The target was the cytochrome c biogenesis thiol:disulfide interchange protein DsbE from Acetobacteraceae.

Target sequence: MSPLRRRLLFGVPLAMAAVGGVGFYTILRRMQDNDYNPHTLPSPLIGKHPPTFALPGAPGFQGFSNTDLLSPPKPMLVNWFASWCAPCQEEAPMLHKLAASGITIWGIAYEDTPDALAAYLQNFGNPYQRLATDESGLTAINWGVYGVPETYFIDKTGIVRLRYPGALTKEVVQNRLMPLFKQYS

Starting minibinder: SKEERKELLEIQIGNPEMLIGHSEFKKSQLEEIVKKKNPGYILAKRLIRIHEKLIEIYEEIKEILEKLYAQ

Backbone model:
């Protein structure tokens, strides 16, 4: 094994483990030293349009681009998810409830494959009117999406007003999303 | 408040849950390379072991966060 191959094979996994360890340590320090301010993690997209992107549709679905989000007819959600994501599965009933109430939800499947995604939709249902794929994960980087699920609220002028990192719960929907739908209606 | 701390911890518990699923998904893709003996299958075996170790780490982090959440 060449020194370069050794660095690539072991360097990447060791770097990933180190990032996980630093992340864990910083979480513990924040819990112990923090003023207990639970404000959501800021996103650089708040007050802006989504970044430039164009994503193909999942098989049998229409994809979308940033230009499709410039002037939605009503406020809407963009939901980043994946078939392999347990918290995404947990939020699926809430997404269905929101869609059944007439809320537009467009999905982006993060680092997923067509077959795994098809099985996910069969098992958990489809709340999405459009469903795009970011199989490489490169579009997620530009959005600042580092994990799933994440839900973005986009107003009628195409401006991001909320980024929620984590599974949508009844409380989150009532306290964080519904007021925005009222405000930006 | 106690409710604000619990909301933050719920978000934090979601991260290792998601990372476990991600590593399991990557591991399943590598297992196909090994089954088919495609070029690089020896290296794929090593990567499978690394993802197994990552899953163990994420599971431990999840357990600790769940204990903090229950308080």
């Amino acid at each position: 094994m060449s020194p370069l191959r050794r660095r690539l094979l072991f360097g990447v996994p060791l770097a990933m483990a180190a990032v996980g360890g630093v992340g864990f340590y910083t979480i513990l320090r924040r819990m112990q030293d923090n003023d207990y301010n639970p404000h959501t993690l800021p996103s650089p997209l708040i007050g802006k349009h989504p970044p430039t992107f164009a994503l193909p549709g999942a098989p049998g679905f229409q994809g979308f681009s940033n230009t499709d989000l410039l002037s939605p007819p009503k406020p809407m959600l963009v939901n980043w998810f994946a078939s392999w994501c347990a918290p995404c599965q947990e939020e699926a009933p809430m997404l269905h409830k929101l869609a059944a109430s007439g809320i537009t939800i467009w999905g982006i499947a993060y680092e997923d494959t067509p077959d795994a995604l098809a099985a996910y939709l069969q098992n958990f249902g489809n709340p999405y009117q459009r469903l795009a794929t970011d199989e490489s994960g490169l579009t997620a980087i530009n959005w600042g999406v580092y994990g799933v699920p994440e839900t973005y609220f986009i107003d009628k002028t195409g401006i991001v007003r909320l980024r929620y990192p984590g599974a949508l719960t009844k409380e989150v929907v009532q306290n964080r999303l519904m007021p925005l739908f009222k405000q930006y209606s | 408040s106690k409710e604000e701390r619990k909301e933050l911890l719920e978000i934090q518990i979601g991260n290792p849950e998601m990372l476990i699923g991600h590593s399991e998904f990557k591991k399943s893709q590598l297992e196909e390379i090994v089954k088919k003996k495609n070029p690089g299958y020896i290296l794929a075996k090593r990567l499978i072991r690394i993802h197994e170790k990552l899953i163990e780490i994420y599971e431990e982090i999840k357990e600790i966060l769940e204990k903090l959440y229950a308080q």

All structures and binding effects described here were predicted by computation, and none was measured.

The first variant, F25Q+K26Q, ranked far lower than the starting design, which served as the template. The binder's F25 had rested against target W84, D112, T113 and A116, while K26 formed a salt bridge with target E111. The glutamines removed both an aromatic ring and a positive charge, and either loss could explain why no reliable binding mode emerged.

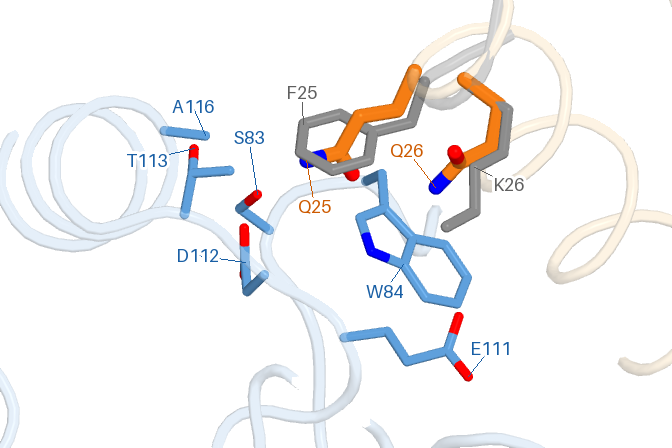
F25Q+K26Q laid onto the template's pose near target W84, E111 and T113, with old side chains gray, new ones orange and target residues blue. Dashes in these pictures mark polar contacts in a single prediction; the text counts only contacts that most of the models share.

H22F+I50L was predicted to bind much worse. The binder's H22 had touched target W84 and hydrogen-bonded to E111, whereas I50, on helix 2, only grazed target P13. Phenylalanine cannot make that hydrogen bond, a plausible cause, though the variant's placement was uncertain and I50L may have contributed.

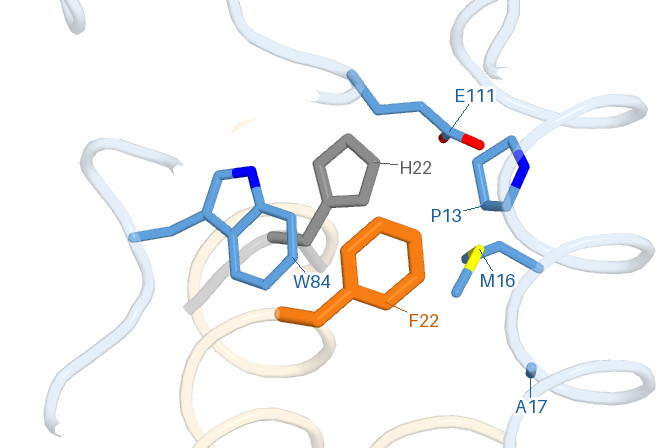
H22F with target M16, W84 and E111.

K26T alone was computed to be strongly unfavorable. Threonine is short and uncharged, so it could not replace the lysine's salt bridge to target E111. The binder no longer docked convincingly, suggesting that this template depended on the charge pair.

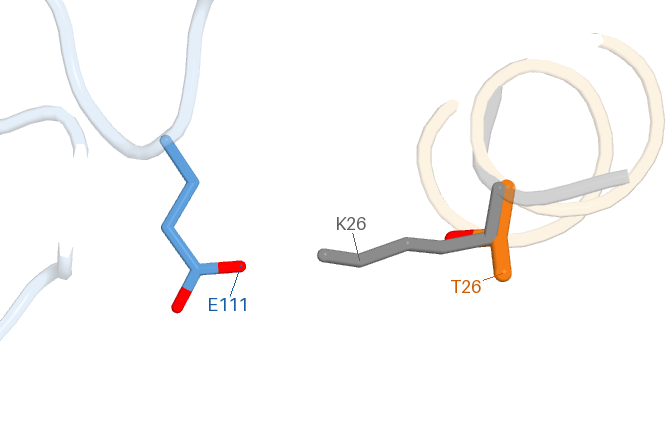
K26T overlaid on the template's pose beside target E111.

With S23N+L54N, predicted binding was far weaker. The binder's S23 had no consistent partner, and L54 only brushed target M16 and A17, so the contacts hardly explained the loss of a defined complex. A polar asparagine in place of leucine may have disturbed helix 2 itself.

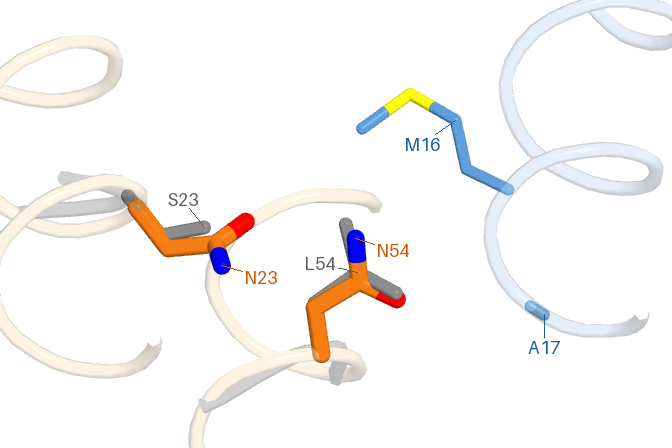
S23N+L54N on the template's pose, with target M16 and A17.

Q12M+F25L+I64L was predicted to be severely damaging. All three binder positions had been at the interface: Q12 against target I27, F25 on the patch around target W84, and I64 against target F24. The replacements were all hydrophobic but differently shaped, and without a dependable bound structure their effects could not be separated.

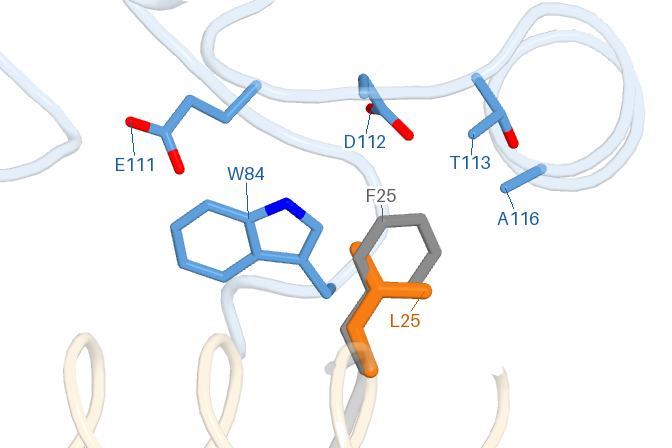
F25L superimposed on the template's pose near target W84, D112, T113 and A116.

L8A+P16A+K67E ranked higher and became the template. None of the old side chains had a lasting target contact. Now A8 sat against target Y36 and P38, and A16 against target F24, while E67 stayed unengaged. Elsewhere, binder I11 reached target P38 and binder H22 reached target M16, though binder E17 left target P87. The smaller residue at 8 may have allowed a closer approach, and replacing proline may have steadied helix 1, but neither change was tested alone.

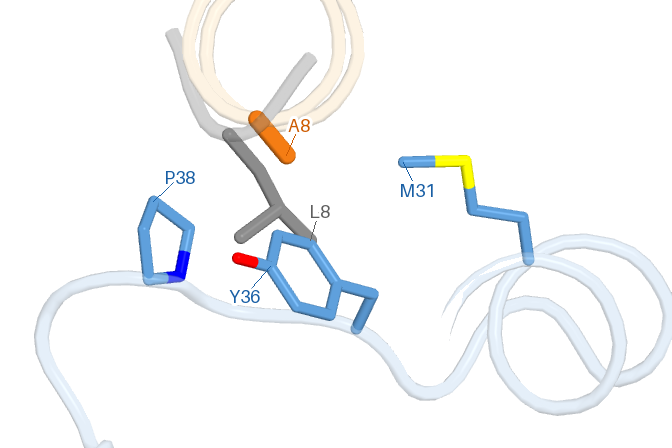
L8A with target M31, Y36 and P38.

G14L was predicted to bind far worse than this new template. The binder's glycine had made glancing contact with target P87, and the leucine variant found no clear docking position. There was probably too little room for a bulky side chain.

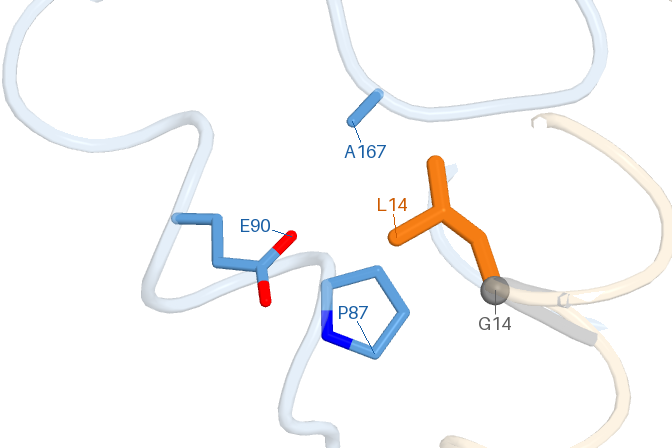
G14L placed on the template's pose near target P87, E90 and A167.

Q12M+L65W was computed to be highly unfavorable. Binder Q12 had leaned on target I27, and L65 had lightly touched target F24 and L28. No trustworthy complex resulted. Tryptophan may have crowded that surface, but Q12M had also appeared in an earlier low-ranking variant and remained a suspect.

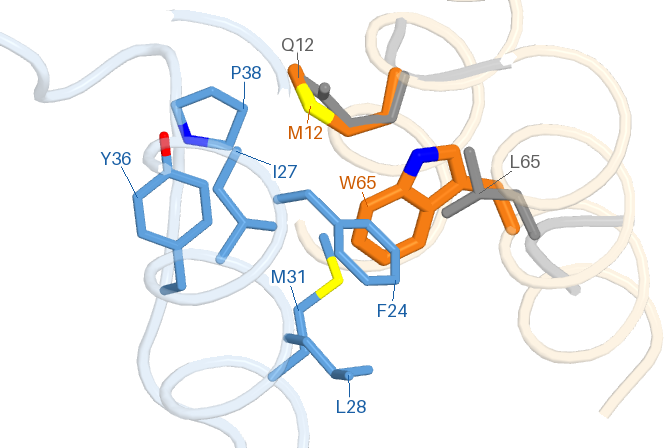
Q12M+L65W with target F24, I27, L28 and M31.

A8M+L30M+I33V ranked much lower. The binder's M8 kept target Y36 and reached I27 and M31, but both it and binder I11 lost target P38. Positions 30 and 33 also gave up faint contacts with target L9 and F10. The result fitted a preference for a small residue at 8, without isolating it.

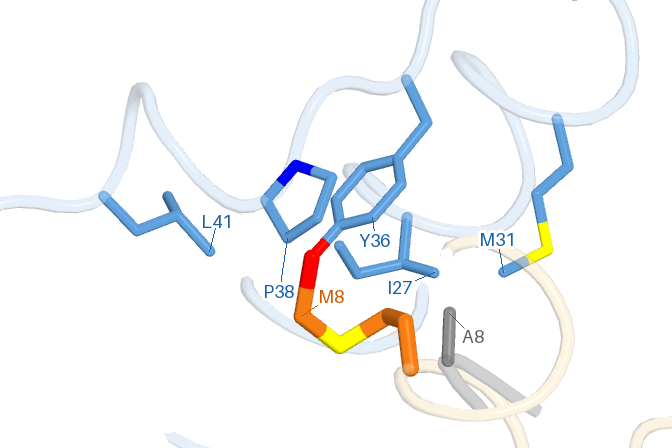
A8M among target I27, M31, Y36 and P38.

For A16R+E17L, predicted binding was much weaker. Binder A16 had lain against target F24, and E17 had sat near the similarly charged target E90. Leucine removed that repulsion, yet the binder could not be placed reliably. A long, charged arginine beside F24 may have outweighed any relief, or leucine may have suited its acidic neighbor poorly.

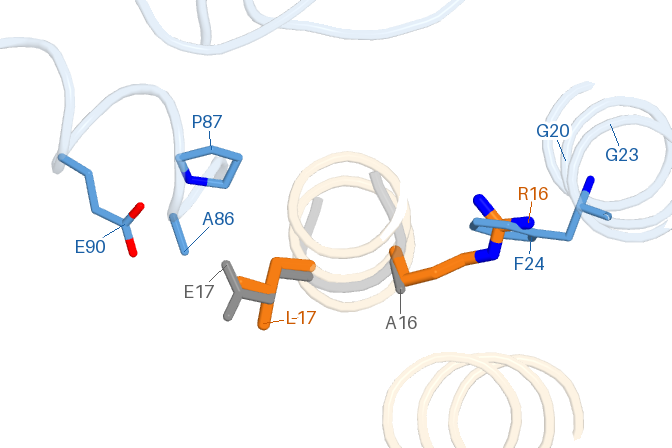
A16R+E17L on the template's pose, with target F24, P87 and E90.

M18E+H22N was predicted to be very damaging. Binder M18 had nestled among target W84, C85, P87, G147 and V148, while H22 contacted target M16, W84 and E111. No convincing arrangement remained. Burying glutamate in the methionine's largely nonpolar site would likely be costly, and asparagine may have been too short to replace histidine.

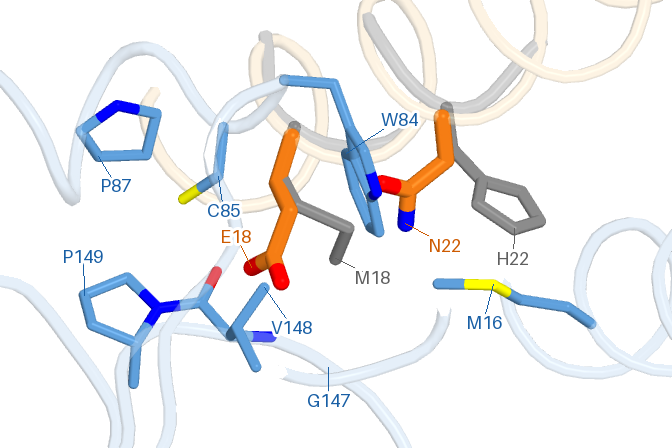
M18E+H22N overlaid on the template's pose near target W84, C85, P87 and V148.

G21A ranked far below the template. The binder's glycine had only skimmed target W84, yet one added methyl group left the binding mode unresolved. Because alanine normally favors helices, crowding against the target seemed a likelier cause than damage to the fold.

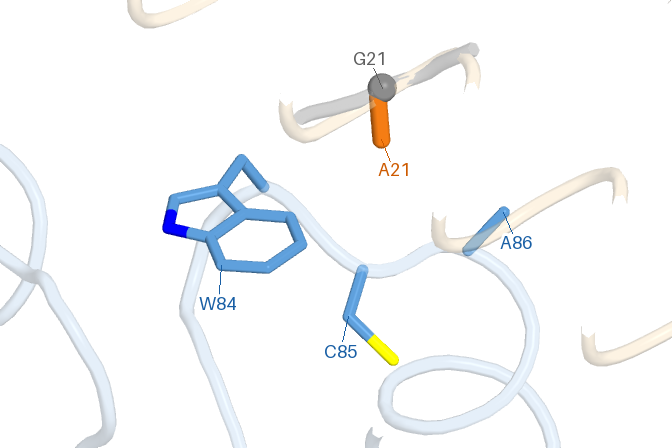
G21A on the template's pose beside target W84, C85 and A86.

E17K was computed to be favorable and was carried forward. The binder's glutamate had faced target E90 with a like charge, whereas lysine formed a salt bridge to it. Turning repulsion into attraction probably explained the gain, which came even though binder H22 lost contact with target M16.

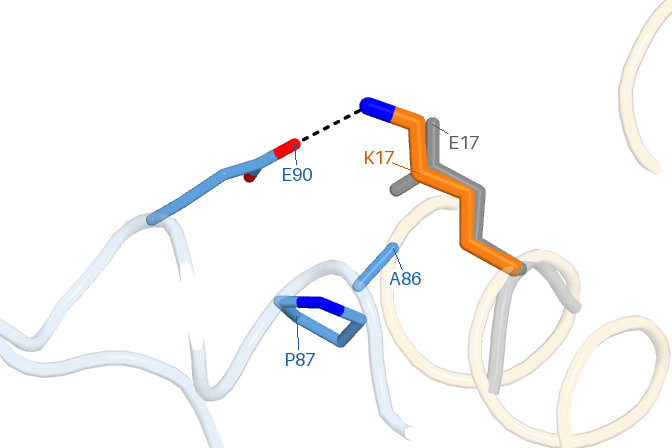
E17K with target A86, P87 and E90.

R5E+Q12N was predicted to bind much worse than the updated template. Binder R5 had touched target M31 and hydrogen-bonded to its backbone, and Q12 had rested on target F24 and I27. Neither shorter replacement held a contact, and glutamate could not donate that hydrogen bond. The binder also shifted, taking its N15, L19 and Y58 off target F24.

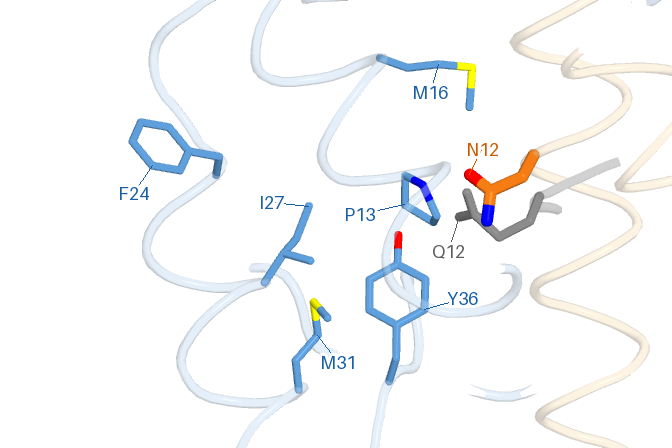
Q12N near target F24, I27 and M31.

I33T+Y58R also ranked far lower. Binder I33 had met target F10, and Y58 had met target F24, but the more polar replacements engaged neither ring. The binder moved, separating its E7 from target P38 and H39 and its A8 from target Y36. Losing nonpolar packing may thus have unsettled distant parts of the interface.

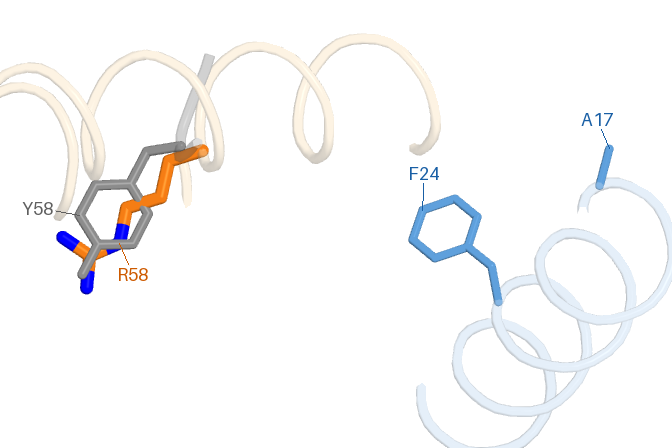
Y58R with target A17 and F24.

A16F+F25Y+Q29L was computed to be strongly unfavorable. Binder F16 touched target G20 as well as F24, and L29 preserved the contact with target L9. However, Y25 kept only target W84 and T113, losing D112 and A116. Binder N15 and L19 also came off target F24, and binder E7 off target P38. The larger residues at 16 and 25 may have disrupted a close fit.

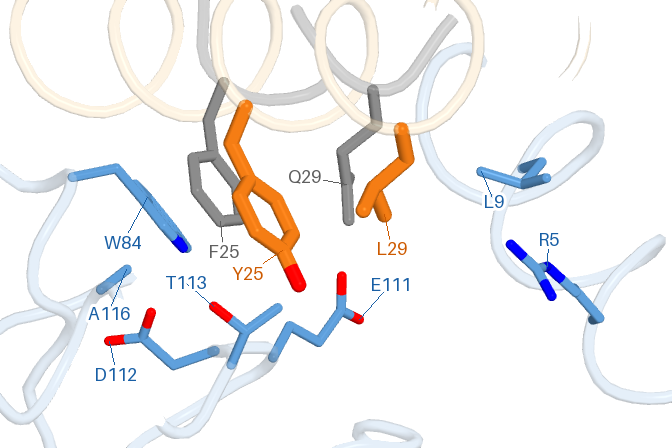
F25Y and Q29L with target L9, W84, D112, T113 and A116.

Predicted binding was far weaker with E7K+G21L. Binder E7 had contacted target P38 and hydrogen-bonded to H39 and Y164, while G21 lay at the edge of target W84. The variant had no well-defined position on the target. Reversing the charge could have broken those bonds, but given the earlier G21A result, leucine alone might have sufficed.

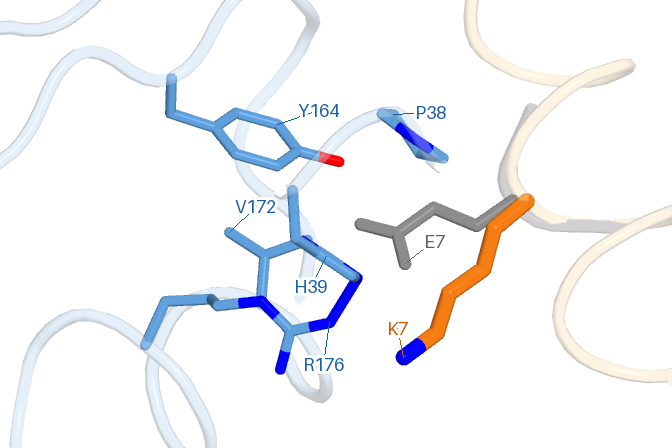
E7K laid onto the template's pose near target P38, H39, Y164 and R176.

E3A+H22R was predicted to be advantageous, and both substitutions were kept. Binder R22 stayed against target W84 and replaced histidine's hydrogen bond to target E111 with a salt bridge, although binder Y58 lost target F24. Position 3 had no regular target contact before or after. Arginine, whose flat, charged tip suits both an aromatic ring and a carboxylate, was the likelier contributor, but it was not tested alone.

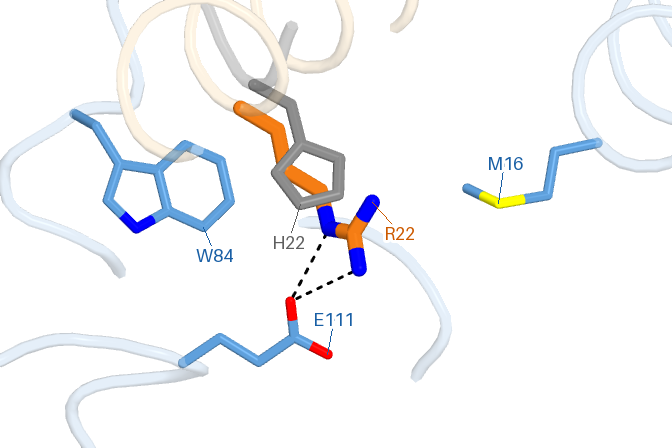
H22R with target M16, W84 and E111.

The best design overall combined E3A+L8A+P16A+E17K+H22R+K67E. It ranked far higher than the start, and its interface was predicted with confidence.

Final sequence: SKAERKEALEIQIGNAKMLIGRSEFKKSQLEEIVKKKNPGYILAKRLIRIHEKLIEIYEEIKEILEELYAQ

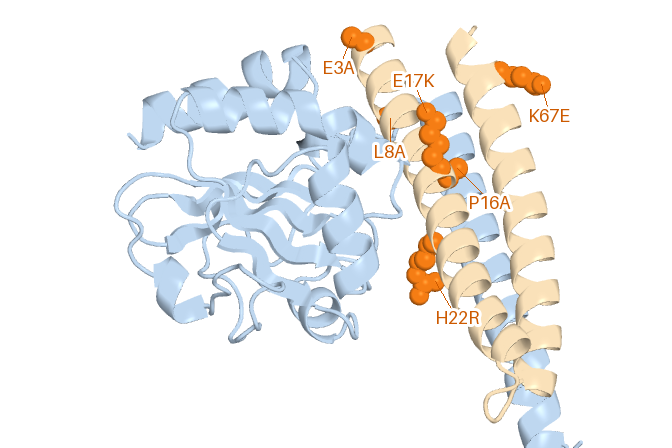
The final complex, with the target pale blue, the binder pale orange and side chains that differ from the start as orange spheres.

Against this target, the predictions favored a binder whose first helix paired close nonpolar packing with complementary charges. Binder M18 and F25 supplied a flexible hydrophobic chain and an aromatic ring around target W84. Positive residues at 17 and 22 met target E90 and E111, while the binder's acidic E7 engaged target Y164 and R176. Lysine at 26 mattered in the starting design, although its salt bridge was not among the final contacts. Target F24 formed a second hub, surrounded by binder Q12, N15, A16, L19, I61 and L65, and helix 2 also covered target L9, F10 and A17.

The predictions also favored keeping some binder positions small: glycine at 14 and 21, and, less certainly, alanine at 8 and 16. They argued against added bulk at those sites and against a negative charge facing target E90. On the weaker evidence of combined substitutions, they also discouraged polar replacements for M18, F25 or the binder's other hydrophobic contact residues.